The target was ribosomal RNA small subunit methyltransferase G from Rhodobacterales.

Target sequence: MLEKWSPKINLVAKSTLSDGWNRHIIDSAQVFDLRQQDTGLWADLGAGGGFPGLVVAILAHELAPEMKVALVESDQRKAVFLRSVLRETGVSADVKVARIEQLAPLEADILSARALADLPTLLSFAERHLAPTGQGVFLKGANWEKEVAAARESWKFDLAQRTSITDPNAVVLTIGELTHV

Starting binder sequence: DKELKKRIERILKRMKEKLKDGSDEEKEEFKKQEKKIRKAMKKGDKIMAILLVINMFFKFFGF

Computed backbone of the complex, before any changes:
Amino acid sequence: MLEKWSPKINLVAKSTLSDGWNRHIIDSAQVFDLRQQDTGLWADLGAGGGFPGLVVAILAHELAPEMKVALVESDQRKAVFLRSVLRETGVSADVKVARIEQLAPLEADILSARALADLPTLLSFAERHLAPTGQGVFLKGANWEKEVAAARESWKFDLAQRTSITDPNAVVLTIGELTHV
Amino acid sequence: DKELKKRIERILKRMKEKLKDGSDEEKEEFKKQEKKIRKAMKKGDKIMAILLVINMFFKFFGF
Repeated sequence: MLEKWSPKINLVAKSTLSDGWNRHIIDSAQVFDLRQQDTGLWADLGAGGGFPGLVVAILAHELAPEMKVALVESDQRKAVFLRSVLRETGVSADVKVARIEQLAPLEADILSARALADLPTLLSFAERHLAPTGQGVFLKGANWEKEVAAARESWKFDLAQRTSITDPNAVVLTIGELTHV
Repeated sequence: DKELKKRIERILKRMKEKLKDGSDEEKEEFKKQEKKIRKAMKKGDKIMAILLVINMFFKFFGF
């Protein structure tokens, strides 16, 4: 059962834009709202700053408690920050200190990333770490159409896009049925 | 909801303790955010309350 977009997220975005929030928190909530399931593994690649993975883990603890969350980060200092927030909030998530290319395939049902790499590179990570029926959910900026065109040269995939509530030049891309051409 | 409220109040208490040697500006901003969180909890707005707590972590303790 797909979760419905909460009407309250639009109200939160409106008030938070006027209050100087870090927009990546709201974008991460939008990513969470796009999940197609409340169970299985959600893996966030390059989770260092906490977006979207840390936000996803905290929201899932309350709203999708059957979801397991993994946060992949190669920088030990950033991993310490992630673990500190999880401890302080009482939220469980698996902080994996590893390089993405060297980590054993995760078989994630949902694979997310922000500000990590261009789309062709992200899809190579998805080929390794995404379960066969899984979805990739990637936060991209203004060049997303160009990156999609480039990715189509090497990959077949189903694509959905949704413009971010916080930034008209940003999108959340949902990727499914990924195969290498 | 009752468990979420208890968790949030514990988090706020710990954050306040970590900021007790902070600047007057930091303490003022912390109190402002505390009020917003408690208002969201009073309204039953779980999502807003959770996001406000996350925002405080990044605002005061993030990279």

All structures and binding changes described here were predicted computationally, and none was confirmed by measurement.

In trial 1, carrying L4F, L19V and F57V, the complex was predicted to be more stable than with the starting binder. In the binder's first helix, F4 lay against target E62 as leucine had, while position 19 stayed off the interface. In its third helix, the smaller V57 kept target V85 but gave up E88 and T89. These contacts did not explain the gain. The variant became the parent sequence, on which the next mutations were made.

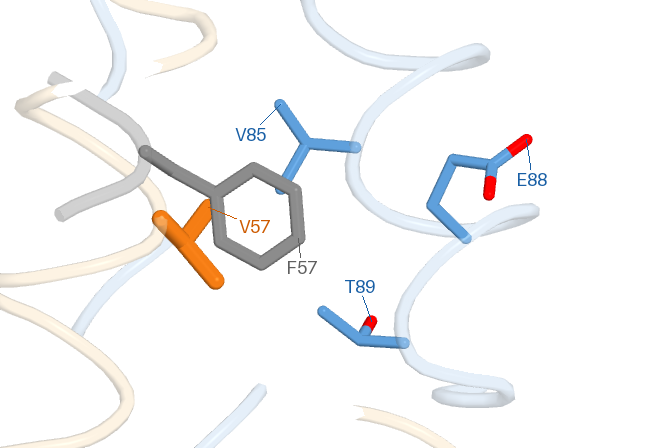
F57V beside target V85, E88 and T89, with the old side chain gray, the new one orange and target residues blue. Only one of the repeated predictions is pictured each time, with dashes for its possible hydrogen bonds; only those that persist from model to model count as bonds in the text.

With I47M and L51E in place, predicted binding in trial 2 was far weaker than for the parent sequence. No reliable complex emerged. Both sites lay in the third helix, where I47 had rested on target W5 and K8, and L51 on target W21. Burying a carboxylate in place of leucine was a plausible cost, though the mutations were not tested separately.

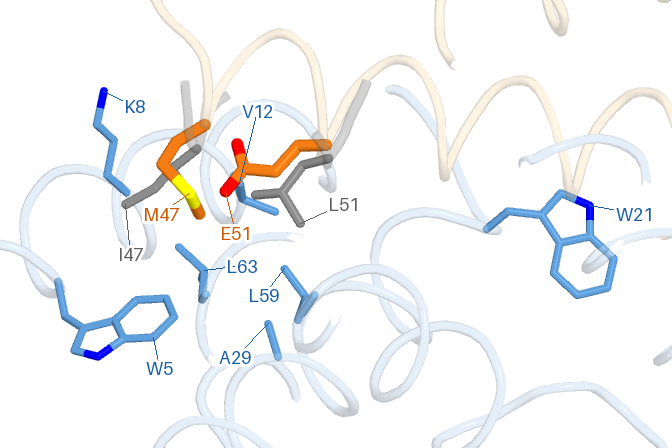
I47M and L51E with target W5, K8, W21 and L59.

After R7K, N55L and F58L in trial 3, the binder showed a large loss in predicted affinity. K7 kept arginine's salt bridge to target E62 but lost its hydrogen bond and packing with target H61. L55 added target N22 to its neighbors, and L58 remained in a hydrophobic patch, touching target W21, I25, F51 and V85. No single cause stood out, and the parent sequence was retained.

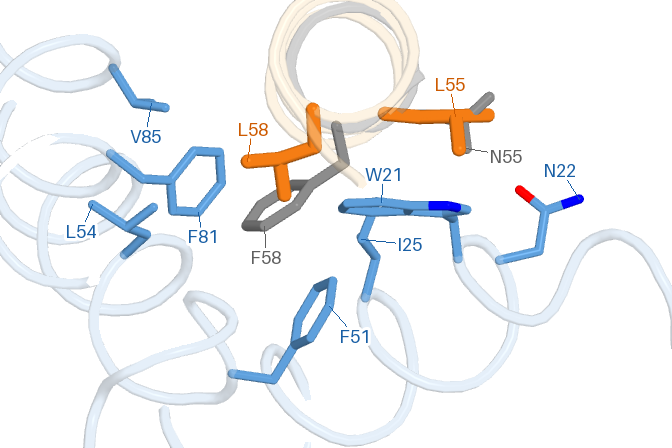
F58L and N55L with target W21, N22, I25 and F51.

As for I50Y and I54Y in trial 4, the binder was predicted to bind worse. Y54 reached target W21, F51 and F81 and hydrogen-bonded to the backbone of target G49 and G50, while Y50 left target L59, E62 and L63 for I58 and T89. The binder shifted, breaking the salt bridge from its R7 to target E62. The rings seemed too bulky for the original fit, and both were discarded.

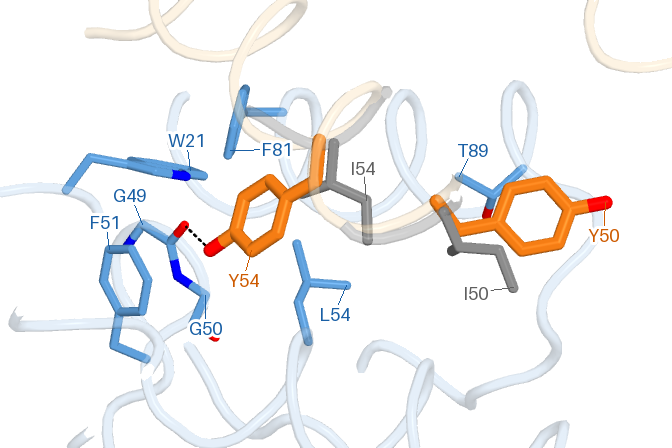
I54Y and I50Y with target G49, G50, F51 and T89, the old binder overlaid on the new pose.

Carrying F4L, I54W and V57F, the complex in trial 5 appeared far less stable in the model. It had no dependable binding pose. Two mutations merely restored starting residues, so suspicion fell on W54, which may have overfilled the space isoleucine had occupied among target I25, V55, I58 and L59. The parent sequence stayed.

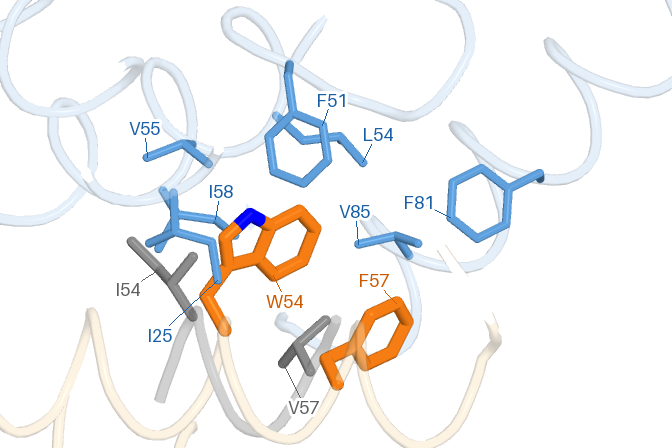
I54W and V57F with target I25, V55, I58 and V85.

With F4D, R10Q and D45G in trial 6, computed binding was much weaker than for the parent sequence. D4 put a negative charge near target E62, probably creating repulsion where phenylalanine had packed. Q10 lost only a faint touch on target T89 and G90, and G45, in a binder loop, gave up the salt bridge to target K8.

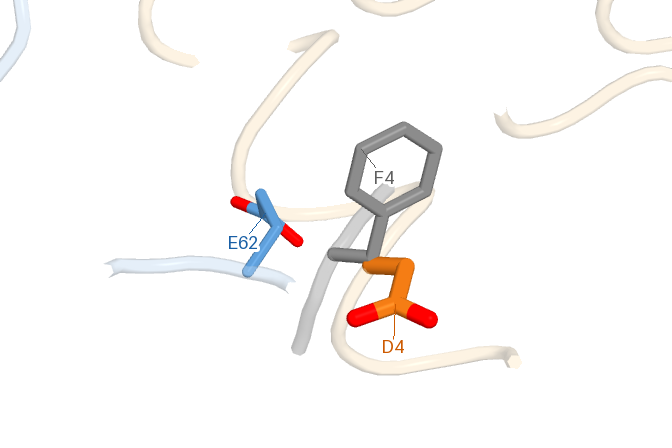
F4D beside target E62.

After D45P and F58L in trial 7, the binder showed a gain in predicted affinity. P45 traded the salt bridge with target K8 for packing on target L11. L58 touched target I25, F51 and V85, and binder K18 regained a salt bridge to target E88. Evidently neither the loop's charge nor the ring at 58 was essential, which shifted the suspicion in trial 3 toward R7K or N55L. This variant became the parent sequence.

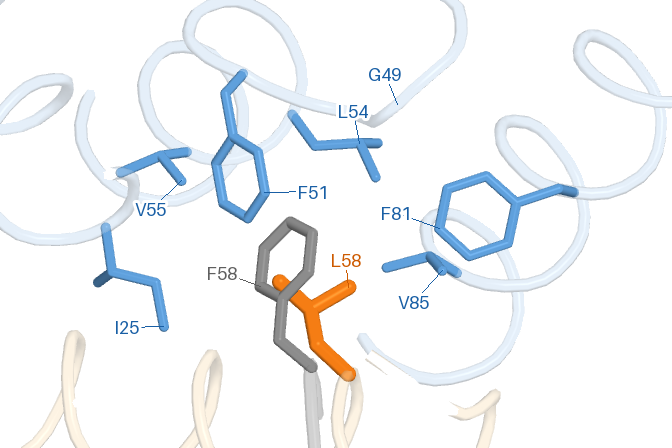
F58L with target I25, F51, F81 and V85.

As for R14Q, M15L and V57A in trial 8, the binder was expected to bind far worse. Q14 lost arginine's hydrogen bond to the backbone of target E88, and A57 left target T89 and only grazed F81. Position 15 had no lasting contact either way. The binder moved, pulling its F4 off target E62 and its R7 off target H61. Alanine may have been too small to keep the third helix seated, and none of the mutations was kept.

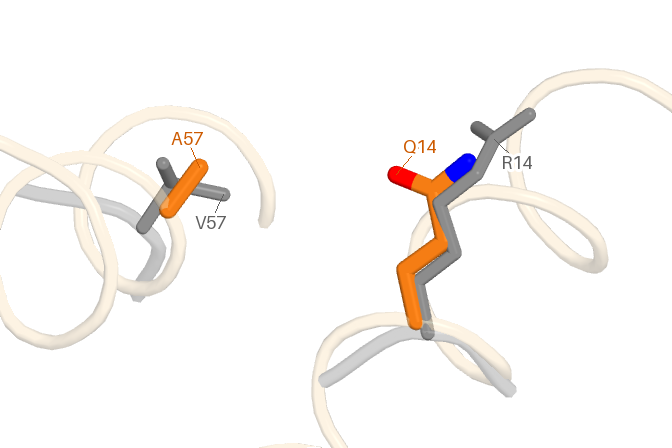
R14Q and V57A, the old binder overlaid on the new pose, with no target residue near enough to draw.

Carrying R7K, K46R and I47W, the complex in trial 9 was modelled as far less stable than with the parent sequence. K7 again lost target H61. R46 exchanged packing on target L63 for a salt bridge to E62, and W47 turned from target L59 and L63 toward W5, K8 and V12. The new contacts apparently did not make up for those lost.

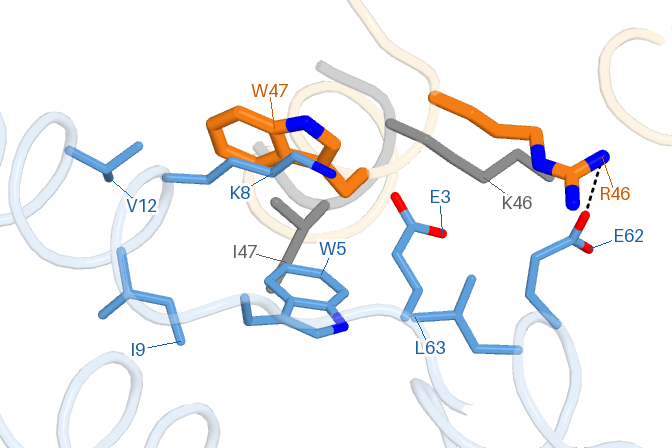
I47W and K46R with target W5, K8, V12, E62 and L63.

With R7K, K18D and I47T in trial 10, predicted binding was much weaker than for the parent sequence. K7 lost target H61 once more, and D18 replaced a salt bridge to target E88 with a like charge. The small, polar T47 left target L59 and merely brushed K8 and L63. Each change could have contributed.

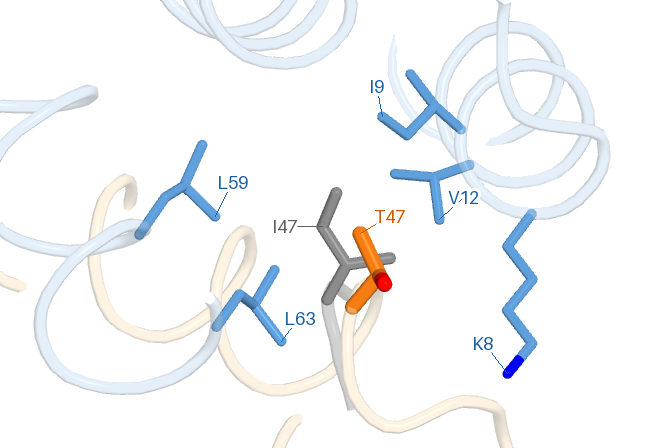
I47T with target K8, L59 and L63.

After R14N, I47V and F63L in trial 11, the binder showed a loss in predicted affinity. N14 scarcely reached target E88, and V47 touched target W5 instead of L59 and L63. At the binder's end, L63 kept phenylalanine's contact with target F81. Shorter reach at 14 and 47 was a possible explanation, and the parent sequence stood.

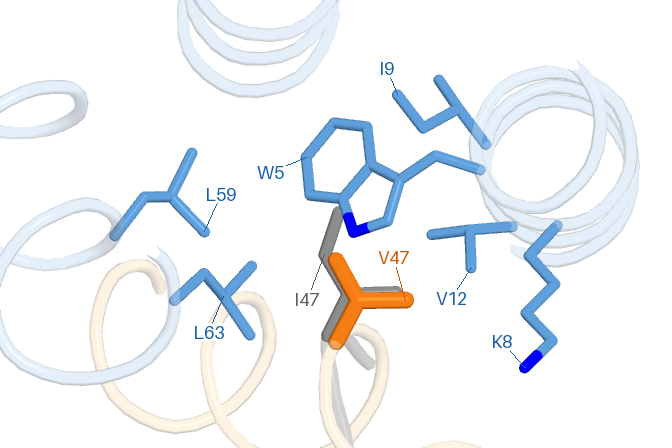
I47V with target W5, L59 and L63.

As for F4H, K46V and I50S in trial 12, the binder was predicted to bind far worse. The modelling gave no trustworthy placement. F4 had touched target E62, K46 had touched target L63, and I50 had nestled among target I58, L59, E62 and L63. Serine probably left that largely nonpolar surface poorly covered. The variant was dropped.

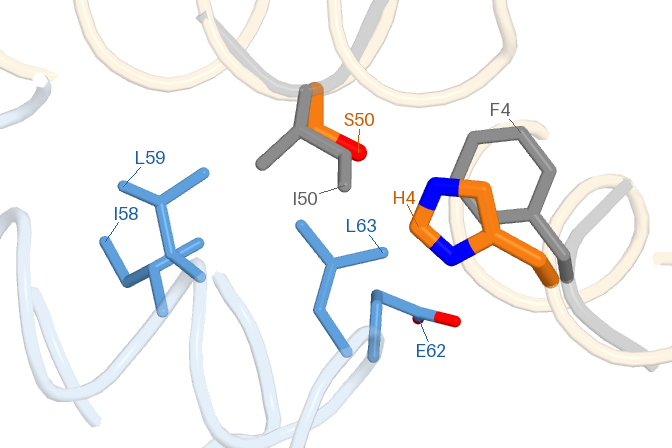
I50S and F4H with target I58, L59, E62 and L63, the variant overlaid on the earlier pose.

Carrying A49T and F61I, the complex in trial 13 was computed to be more stable than with the parent sequence. Position 49 stayed off the interface, and I61 met the same target residues as phenylalanine: F81, S84, V85 and E88. Binder R7 and R14 even lost their hydrogen bonds to target H61 and E88, so those bonds seemed dispensable. The contacts offered no clear reason for the gain. Both mutations were carried forward.

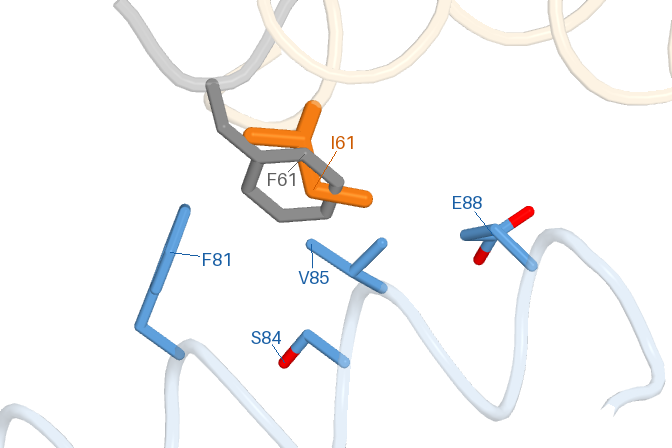
F61I with target F81, S84, V85 and E88.

With R7W, V53A and N55E in trial 14, predicted binding was stronger than for the parent sequence. W7 gave up the salt bridge to target E62 but lay against target I58, H61 and V91 and hydrogen-bonded to the backbone of T89. Binder K46 now paired with target E62. E55 kept asparagine's contacts with target W21 and I25, and position 53 remained off the interface. Tryptophan's broad ring and donor NH plausibly helped, though its effect was not isolated. All three mutations joined the parent sequence.

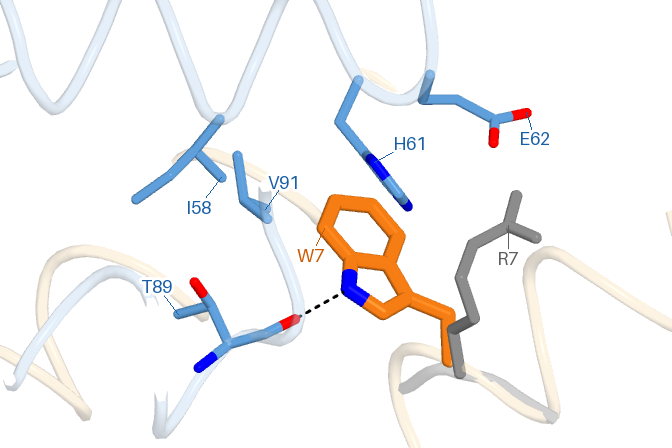
R7W with target I58, H61, E62, T89 and V91.

After I47K, I50T and E55A in trial 15, the binder showed a large loss in predicted affinity. No credible pose was found. Both isoleucines had rested on target L59 and L63, and E55 on target W21 and I25. Putting charged and polar groups against those leucines probably undermined the hydrophobic interface, and the parent sequence was kept.

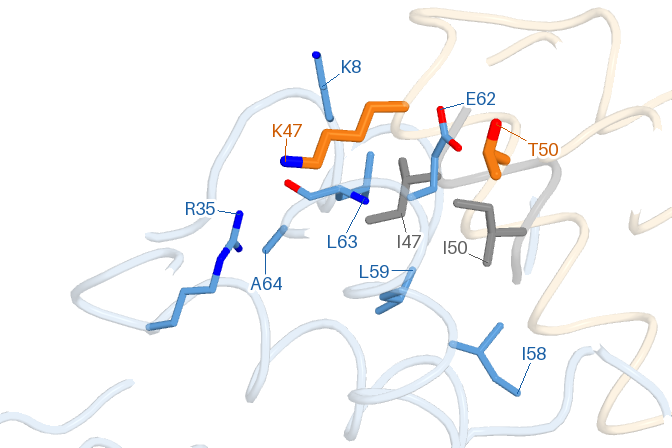
I47K and I50T with target K8, I58, L59 and L63, the variant overlaid on the earlier pose.

The best design came from trial 14 and combined the mutations of trials 1, 7, 13 and 14. It had a confidently modelled interface and was predicted to bind far better than the starting binder.

Final binder sequence: DKEFKKWIERILKRMKEKVKDGSDEEKEEFKKQEKKIRKAMKKGPKIMTILLAIEMVLKFIGF

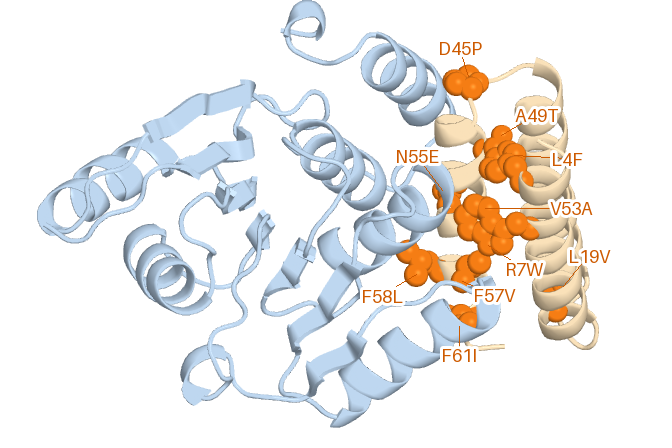
The final complex, with the target pale blue, the binder pale orange and side chains that differ from the start as orange spheres.

Overall, the predictions favored a third helix lined with aliphatic side chains. Binder I47, I50, L51 and I54 covered the target surface around W21, I25, I58, L59 and L63, while V57, L58 and I61 extended that coverage to target F51, V85 and T89. In the first helix, the favored residues were phenylalanine at 4 beside target E62, tryptophan at 7 near target H61 and V91, and long basic side chains at 14 and 18 facing target E88. Binder K46 supplied a positive partner for target E62.

The predictions disfavored variants with polar or charged residues at binder positions 47, 50 or 51, aromatic rings at 47, 50 or 54, lysine at 7, alanine at 57, or acidic residues facing target E62 and E88. Because every trial combined mutations, these preferences were inferred from patterns across variants.